# Tuning a minibinder against peptidyl-tRNA hydrolase

The target is peptidyl-tRNA hydrolase from the Komodo dragon, Varanus komodoensis. The site consists mainly of two loops that combine exposed prolines with acidic side chains.

Target sequence: MASRVLVQYVVLRGDLRREPLSWPLGALVAQACHAALAVVHAHYAHADTAAYLAQGGGMRTVVLEAPDEHALSALAETLQKNGIDHKVWVEQPENVATCVALRPYPKEHVHRHLKTFKLLK

Starting binder, 94 residues: SNSADMREIRRLLAEVIELRREVRETAGEIAAVGPGGEQDRLKRRMARLLREILRKLRRVEELLRRVDDPEARRLFELFRRTAYAYAKYYGLSV

Modelled complex:
């Protein structure tokens, strides 16, 4: 019997922290929080979201790095084409995409779309 | 010369990058305090930062008429657009 491990994947632009953008760490963390909250809110009634939230201290979040806005947009397009529930956070006033968060999924359902992205370091 | 112009462009853009960090920090402070005198003071600081950014960018634009550097042009346009977006967002005259 295979165990279904629910994971929330969050993909954040790594270039935001590097020159010339040079966003402070708190601003980067806020982007991930915004995207994660937006997608959980949008899909709060989904059974996987409910099961994920019910885990208490067992919630698994994986933060991955996209190199730039183009890579993030390409991911969002791929997720949309494959019917994978997600949210793209667009930060104001800059009006730039900063983060893509997926709703909670069984890892095996989404891994193939995310395997090219590395952990954010 | 073009070499001297490029050095000045790089210097000005580096100064704008530092001012942009102050803009983001100030935006965070504005969010934390809510409407009132402290927020008004922070918005005045934001306006001062944005005007300084735009002043430096006007100098970059002048130098870019003499020097063809696509990366500097890209940064100039990004920084200028963002500065005006901040001004509009906070209702500031710049």
């Amino acid at each position: 019997m295979a165990s279904r491990v629910l994971v929330q994947y969050v993909v954040l632009r790594g270039d935001l922290r590097r020159e010339p953008l040079s966003w402070p760490l708190g601003a980067l963390v806020a982007q991930a929080c915004h995207a994660a909250l937006a997608v959980v809110h949008a899909h709060y009634a989904h059974a996987d979201t409910a099961a994920y939230l019910a885990q208490g201290g067992g919630m698994r979040t994986v933060v991955l790095e996209a190199p730039d806005e183009h890579a993030l947009s390409a991911l969002a397009e791929t997720l949309q084409k494959n019917g994978i529930d997600h949210k793209v956070w667009v930060e104001q006033p800059e009006n730039v995409a900063t983060c893509v968060a997926l709703r909670p999924y069984p890892k095996e359902h989404v891994h193939r779309h995310l395997k090219t992205f590395k952990l954010l370091k | 010369s073009n070499s001297a112009d490029m050095r000045e462009i790089r210097r000005l853009l580096a100064e704008v990058i530092e001012l942009r960090r102050e803009v983001r920090e100030t935006a965070g402070e504005i969010a934390a305090v809510g409407p009132g005198g402290e927020q008004d003071r922070l918005k005045r600081r934001m306006a001062r930062l944005l005007r300084e950014i735009l002043r430096k960018l006007r100098r970059v634009e002048e130098l870019l008429r003499r020097v063809d550097d696509p990366e500097a042009r890209r940064l100039f346009e990004l920084f200028r657009r963002t500065a005006y977006a901040y001004a509009k967002y906070y209702g500031l005259s710049v």

The binder's first and third helices face target loops E19–P24 and Q92–E94, along with strand residue E91. All structures and outcomes here are computed predictions about the interface, not measurements. Each candidate is compared with the working design, the best so far. Mutations are always in the binder, and target residues are labelled as such.

## Around the target's acidic patch

Candidate 1, A85→L with S93→R, is predicted to bind much more weakly. A85 on helix 3 originally rests against target P93, while loop residue S93 has no lasting contact. The mutant cannot be placed reliably, so the cause is unclear.

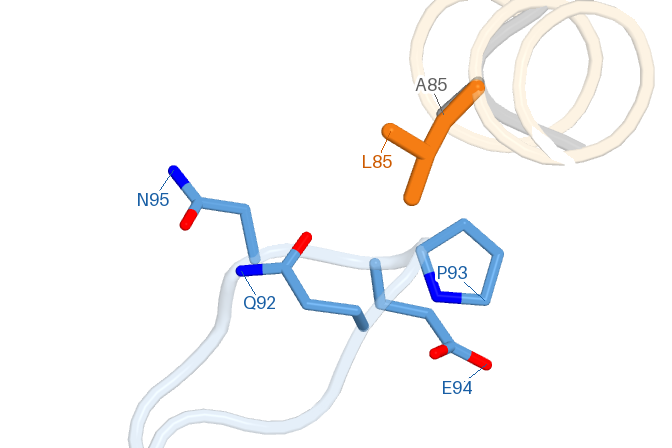
A85→L overlaid on the earlier pose near target Q92–N95, with the old side chain gray, the new one orange and target residues blue. In every panel, a dashed line is a polar contact in that particular model; only those that persist from model to model count as bonds in the text.

Candidate 2 carries I17→L and R24→V, both on helix 1, and predicted binding is again far weaker. I17 covers target P20, while R24 lies along target W23 and P24 and forms salt bridges with target E91 and E94. No dependable pose emerges, but valine's short reach and lack of charge are plausible liabilities.

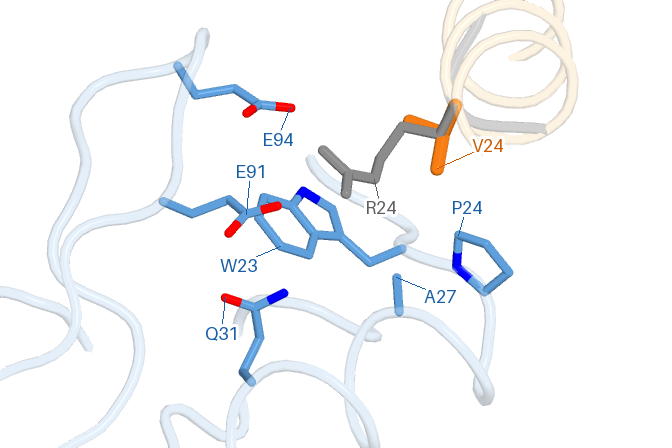
R24→V overlaid on the earlier pose near target W23, P24, E91 and E94.

With A14→K, A85→L and Y86→F, candidate 3 is expected to bind much more weakly. A14 on helix 1 has no steady partner. Y86 on helix 3 touches target P93 and hydrogen-bonds to target E94, a bond the phenylalanine ring cannot make. The pose is too uncertain to blame any one mutation.

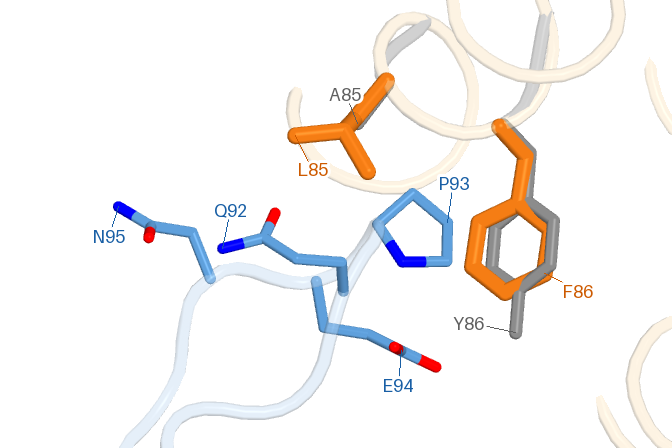
A85→L and Y86→F overlaid on the earlier pose near target P93 and E94.

Candidate 4 pairs A27→K with S93→R and is predicted to bind much more tightly. A27 on helix 1 had no steady contact, whereas the long, positive lysine forms a salt bridge with target E91. R93 stays unengaged, making lysine the likelier contributor. Both mutations enter the working design.

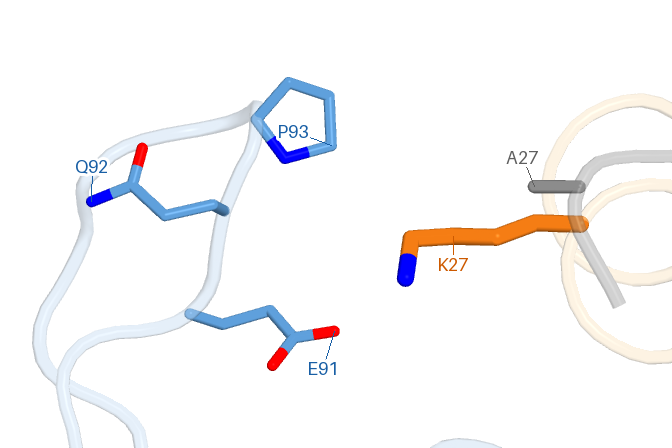
A27→K beside target E91, Q92 and P93.

## The contacts with target P20 and P93

Candidate 5 tries I17→Q and Y89→R, and modelled binding weakens sharply. I17's nonpolar contact with target E19 and P20 gives way to hydrogen bonds with target E19, S22 and the P20 backbone. On helix 3, Y89 lay against target Q92 and P93; arginine keeps the proline contact and bonds to the target Q92 backbone. The new bonds may not repay the cost of taking polar groups out of water.

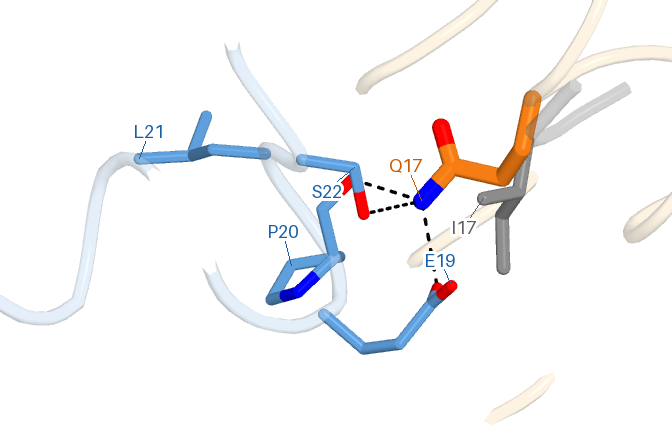
Target E19, P20 and S22 around I17→Q.

For candidate 6, I17→L plus E25→D, the prediction is weaker binding. Leucine keeps isoleucine's partners, but the shorter aspartate on helix 1 only grazes target P24, which glutamate rested against. That lost reach may matter.

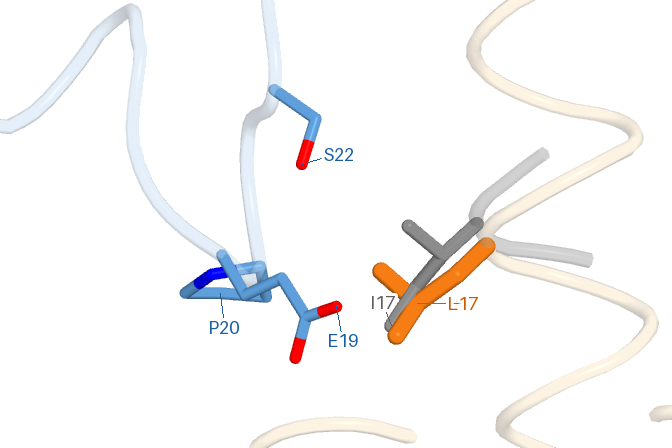
I17→L beside target E19, P20 and S22.

L75→F and Y89→L leave candidate 7 predicted to bind far more weakly. Position 75 on helix 3 still meets target P20, and L89 keeps target P93 but loses target Q92. These modest contact changes do not explain so large a drop.

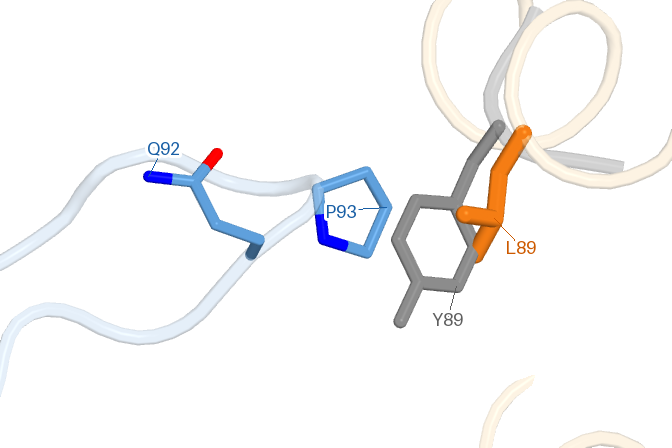
Y89→L facing target Q92 and P93.

Candidate 8, I17→P with L78→I, also shows a large fall in predicted affinity. P17 still touches target E19 and P20, while position 78 on helix 3 loses its faint contact with target L21. Proline lacks a backbone NH and may strain helix 1 here.

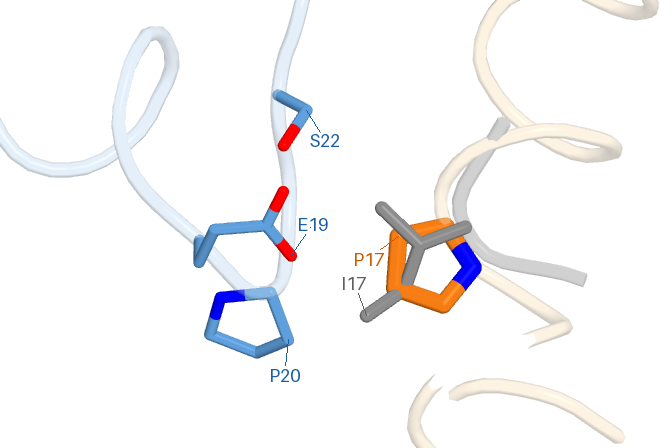
I17→P near target E19, P20 and S22.

## Between the target's loops

Candidate 9 combines R24→P and A85→G and is expected to bind much more weakly. Position 24 keeps target P24 but loses target W23 and its salt bridges, and G85 hardly reaches target P93. Binder K27 gains a salt bridge to target E94, apparently too little to offset lost surface and two residues that tend to destabilize helices.

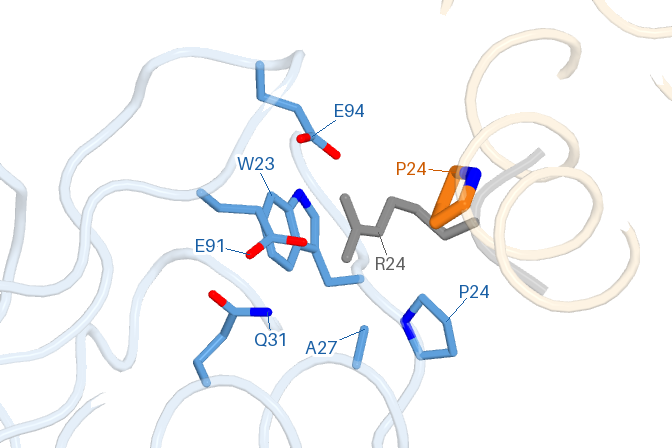
R24→P near target W23, P24, E91 and E94.

I17→F, R24→M and A85→P give candidate 10 about the same predicted affinity. Methionine loses the salt bridges but still lies along target W23 and P24. F17 adds target S22, P85 shifts to target E94 and N95, and binder R20 bonds to the target's P20 and L21 backbone. Arginine's long stem may therefore be part of its value, though other gains could mask the lost charge. The working design stays.

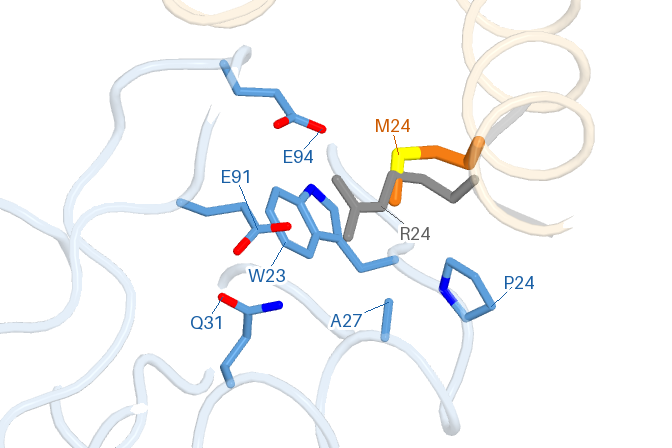
R24→M near target W23, P24, E91 and E94.

Candidate 11, with E25→D and F79→V, is predicted to bind far more weakly. Both mutations shorten side chains that cover prolines: E25 meets target P24, and F79 on helix 3 meets target P20. Lost coverage is plausible, but there is no trustworthy pose to confirm it.

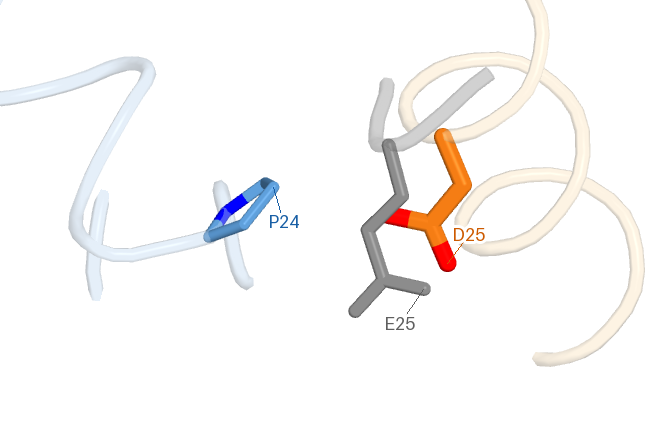
E25→D next to target P24.

Candidate 12 brings E18→P, E25→I and Y86→F, and it is predicted to bind more tightly. Position 18 on helix 1 has no steady contact before or after. I25 offers target P24 a nonpolar partner in place of an acid, a sensible match for a proline ring. F86 still touches target P93 and E94, without the hydrogen bond. Binder R24 loses target E91 but reaches target A27, and binder T82 meets target E94. Credit cannot be divided, and all three mutations are carried forward.

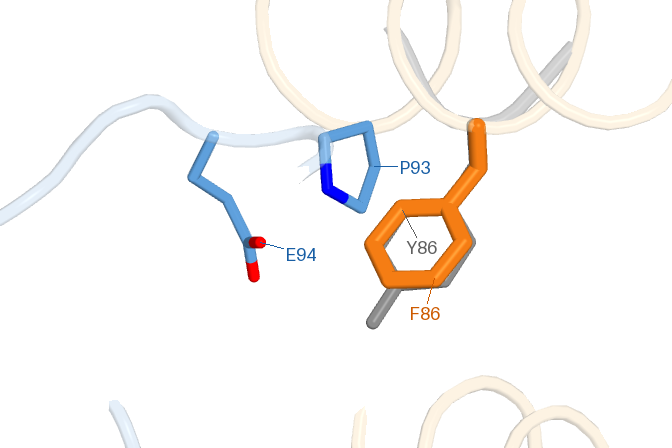
Y86→F against target P93 and E94.

Candidate 13, A85→L with F86→Y, leaves predicted binding essentially unchanged. L85 extends from target P93 to E94. The hydrogen bond from Y86 to target E94 and the salt bridge from R24 to target E91 return, while the contacts R24 and T82 had just gained disappear. The trade looks even, and neither mutation is kept.

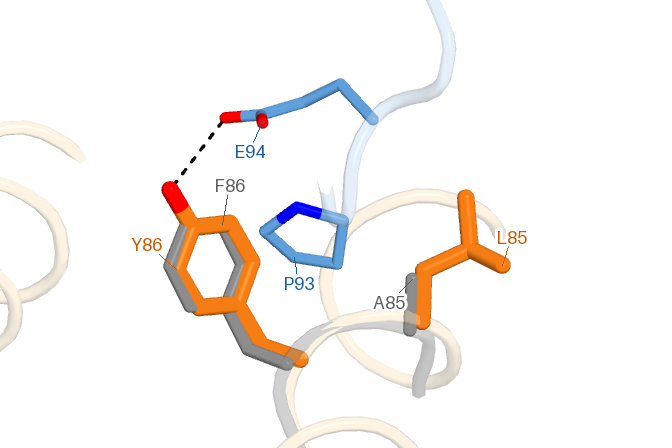
F86→Y and A85→L beside target P93 and E94.

## The target's loop backbone and flanking prolines

With R21→W and F79→Y, candidate 14 is modelled as binding much more weakly. Like R21 on helix 1, tryptophan bonds to the target S22 backbone and touches target P24. Y79 adds a backbone bond to target P20, but binder I25 loses target P24. The bulkier groups may disturb the fit despite the added bonding.

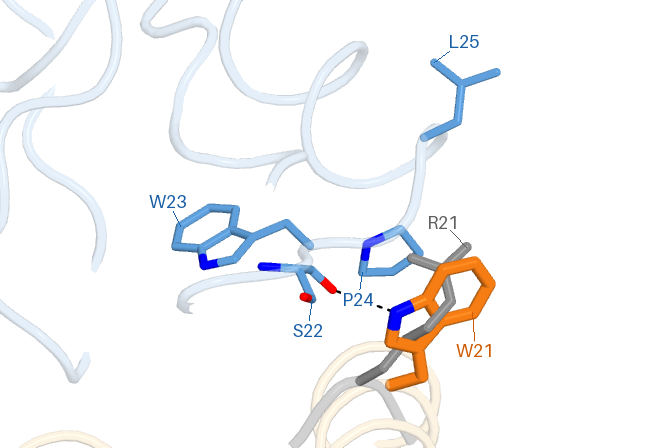
R21→W alongside target S22, W23 and P24.

Candidate 15 makes L49→K and A85→L, and tighter binding is predicted. Position 49 on helix 2 stays clear of the target, and L85 meets target P93 as alanine did. Leucine may cover the ring better, or lysine's charge may suit the acidic site from afar; the contacts do not settle it. Both join the working design. Given candidates 1, 3 and 13, any benefit from L85 seems to depend on context.

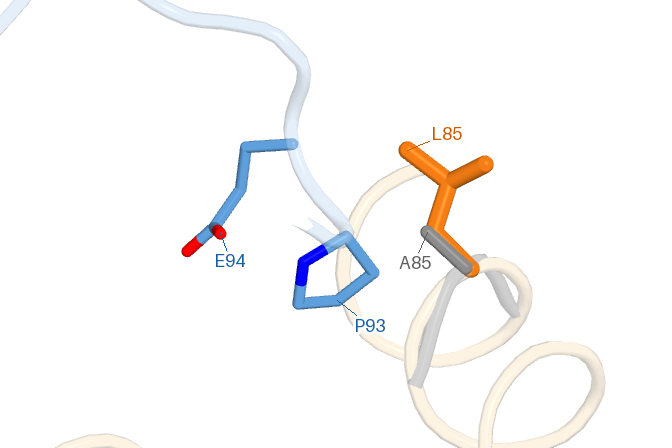
A85→L beside target P93 and E94.

Candidate 16, R21→L plus F86→Y, is expected to bind more weakly. Leucine keeps target P24 but cannot make arginine's hydrogen bonds to the target S22 and W23 backbone. Y86 bonds to target E94 again. Since tyrosine was tolerated in candidate 13, losing the backbone bonds is the likelier cause.

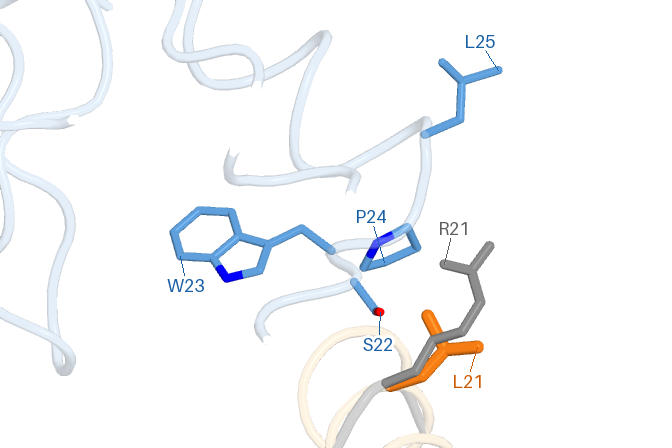
R21→L alongside target S22, W23 and P24.

Predicted binding is far weaker for candidate 17, which carries R21→I, F86→E and Y89→Q. Its placement is uncertain, but the mutations remove R21's hydrogen-bond donors, take the aromatic rings off target P93 and put an acid where it could repel target E94.

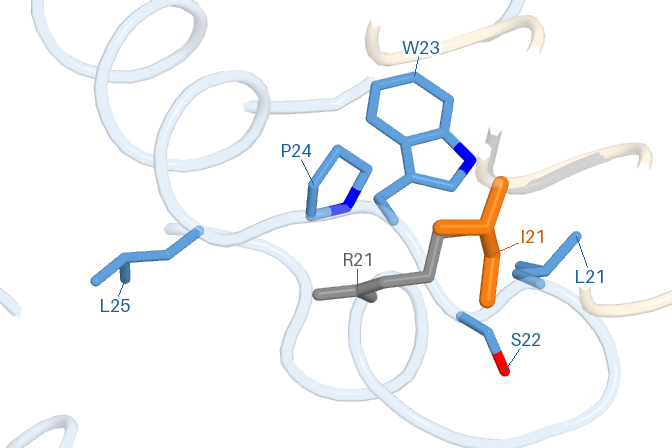
R21→I overlaid on the earlier pose near target S22, W23 and P24.

Candidate 18 has R20→M and Y89→A, with little change in predicted affinity. Position 20 on helix 1 loses its marginal contact with target P20 and L21. A89 keeps target P93 but not Q92, so the tyrosine ring appears dispensable in this setting. The working design is retained.

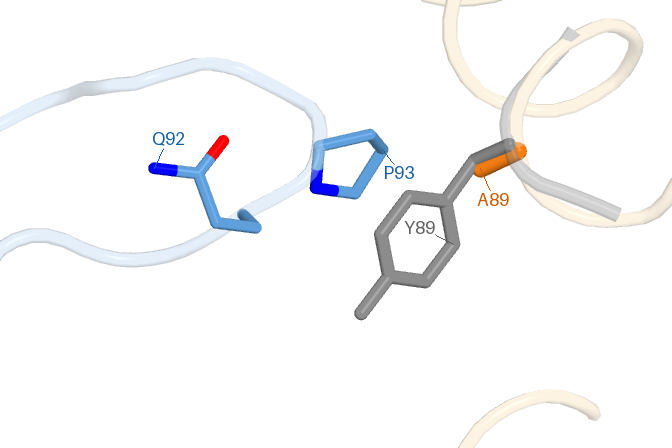
Y89→A facing target Q92 and P93.

K27→I and L85→A make up candidate 19, which is predicted to bind more weakly. Isoleucine loses the salt bridge to target E91, while alanine still touches target P93. This fits a useful role for K27, although the smaller residue at 85 may share the blame.

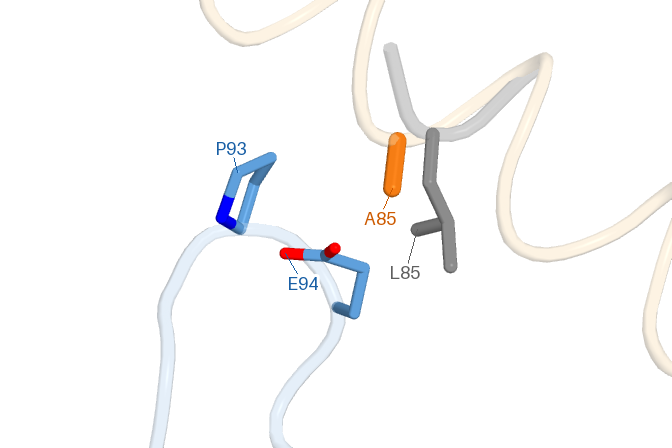
L85→A beside target P93 and E94.

## What this target wants

The best design is candidate 15, predicted to bind far more tightly than the start. It carries E18→P, E25→I, A27→K, L49→K, A85→L, Y86→F and S93→R.

Final sequence: SNSADMREIRRLLAEVIPLRREVRITKGEIAAVGPGGEQDRLKRRMARKLREILRKLRRVEELLRRVDDPEARRLFELFRRTAYLFAKYYGLRV

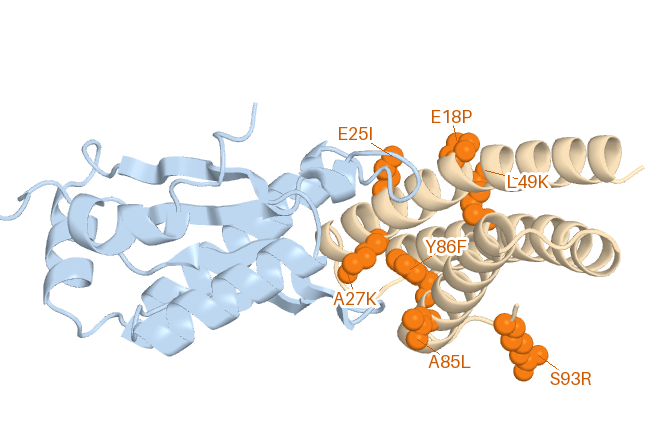
The final complex, with the target pale blue, the binder pale orange and side chains that differ from the start as orange spheres.

The predictions favor nonpolar cover for the target's prolines: binder I17, L75 and F79 on target P20, binder I25 on target P24, and binder L85 and F86 on target P93. Binder position 89 also meets that last proline, but can be small.

They also favor long, positive side chains on helix 1. K27 pairs with target E91, R21 bonds to the target S22 and W23 backbone, and R24 lies along target W23 and P24 while reaching target E94. Methionine at 24 is tolerated in one combination.

The predictions argue against short side chains at binder positions 24, 25 and 79, glutamine or proline at 17, an acid at 86, and hydrophobic replacements for R21 or K27. Extra hydrogen bonds do not reliably improve predicted binding. Because every candidate changes several residues together, these preferences remain inferences.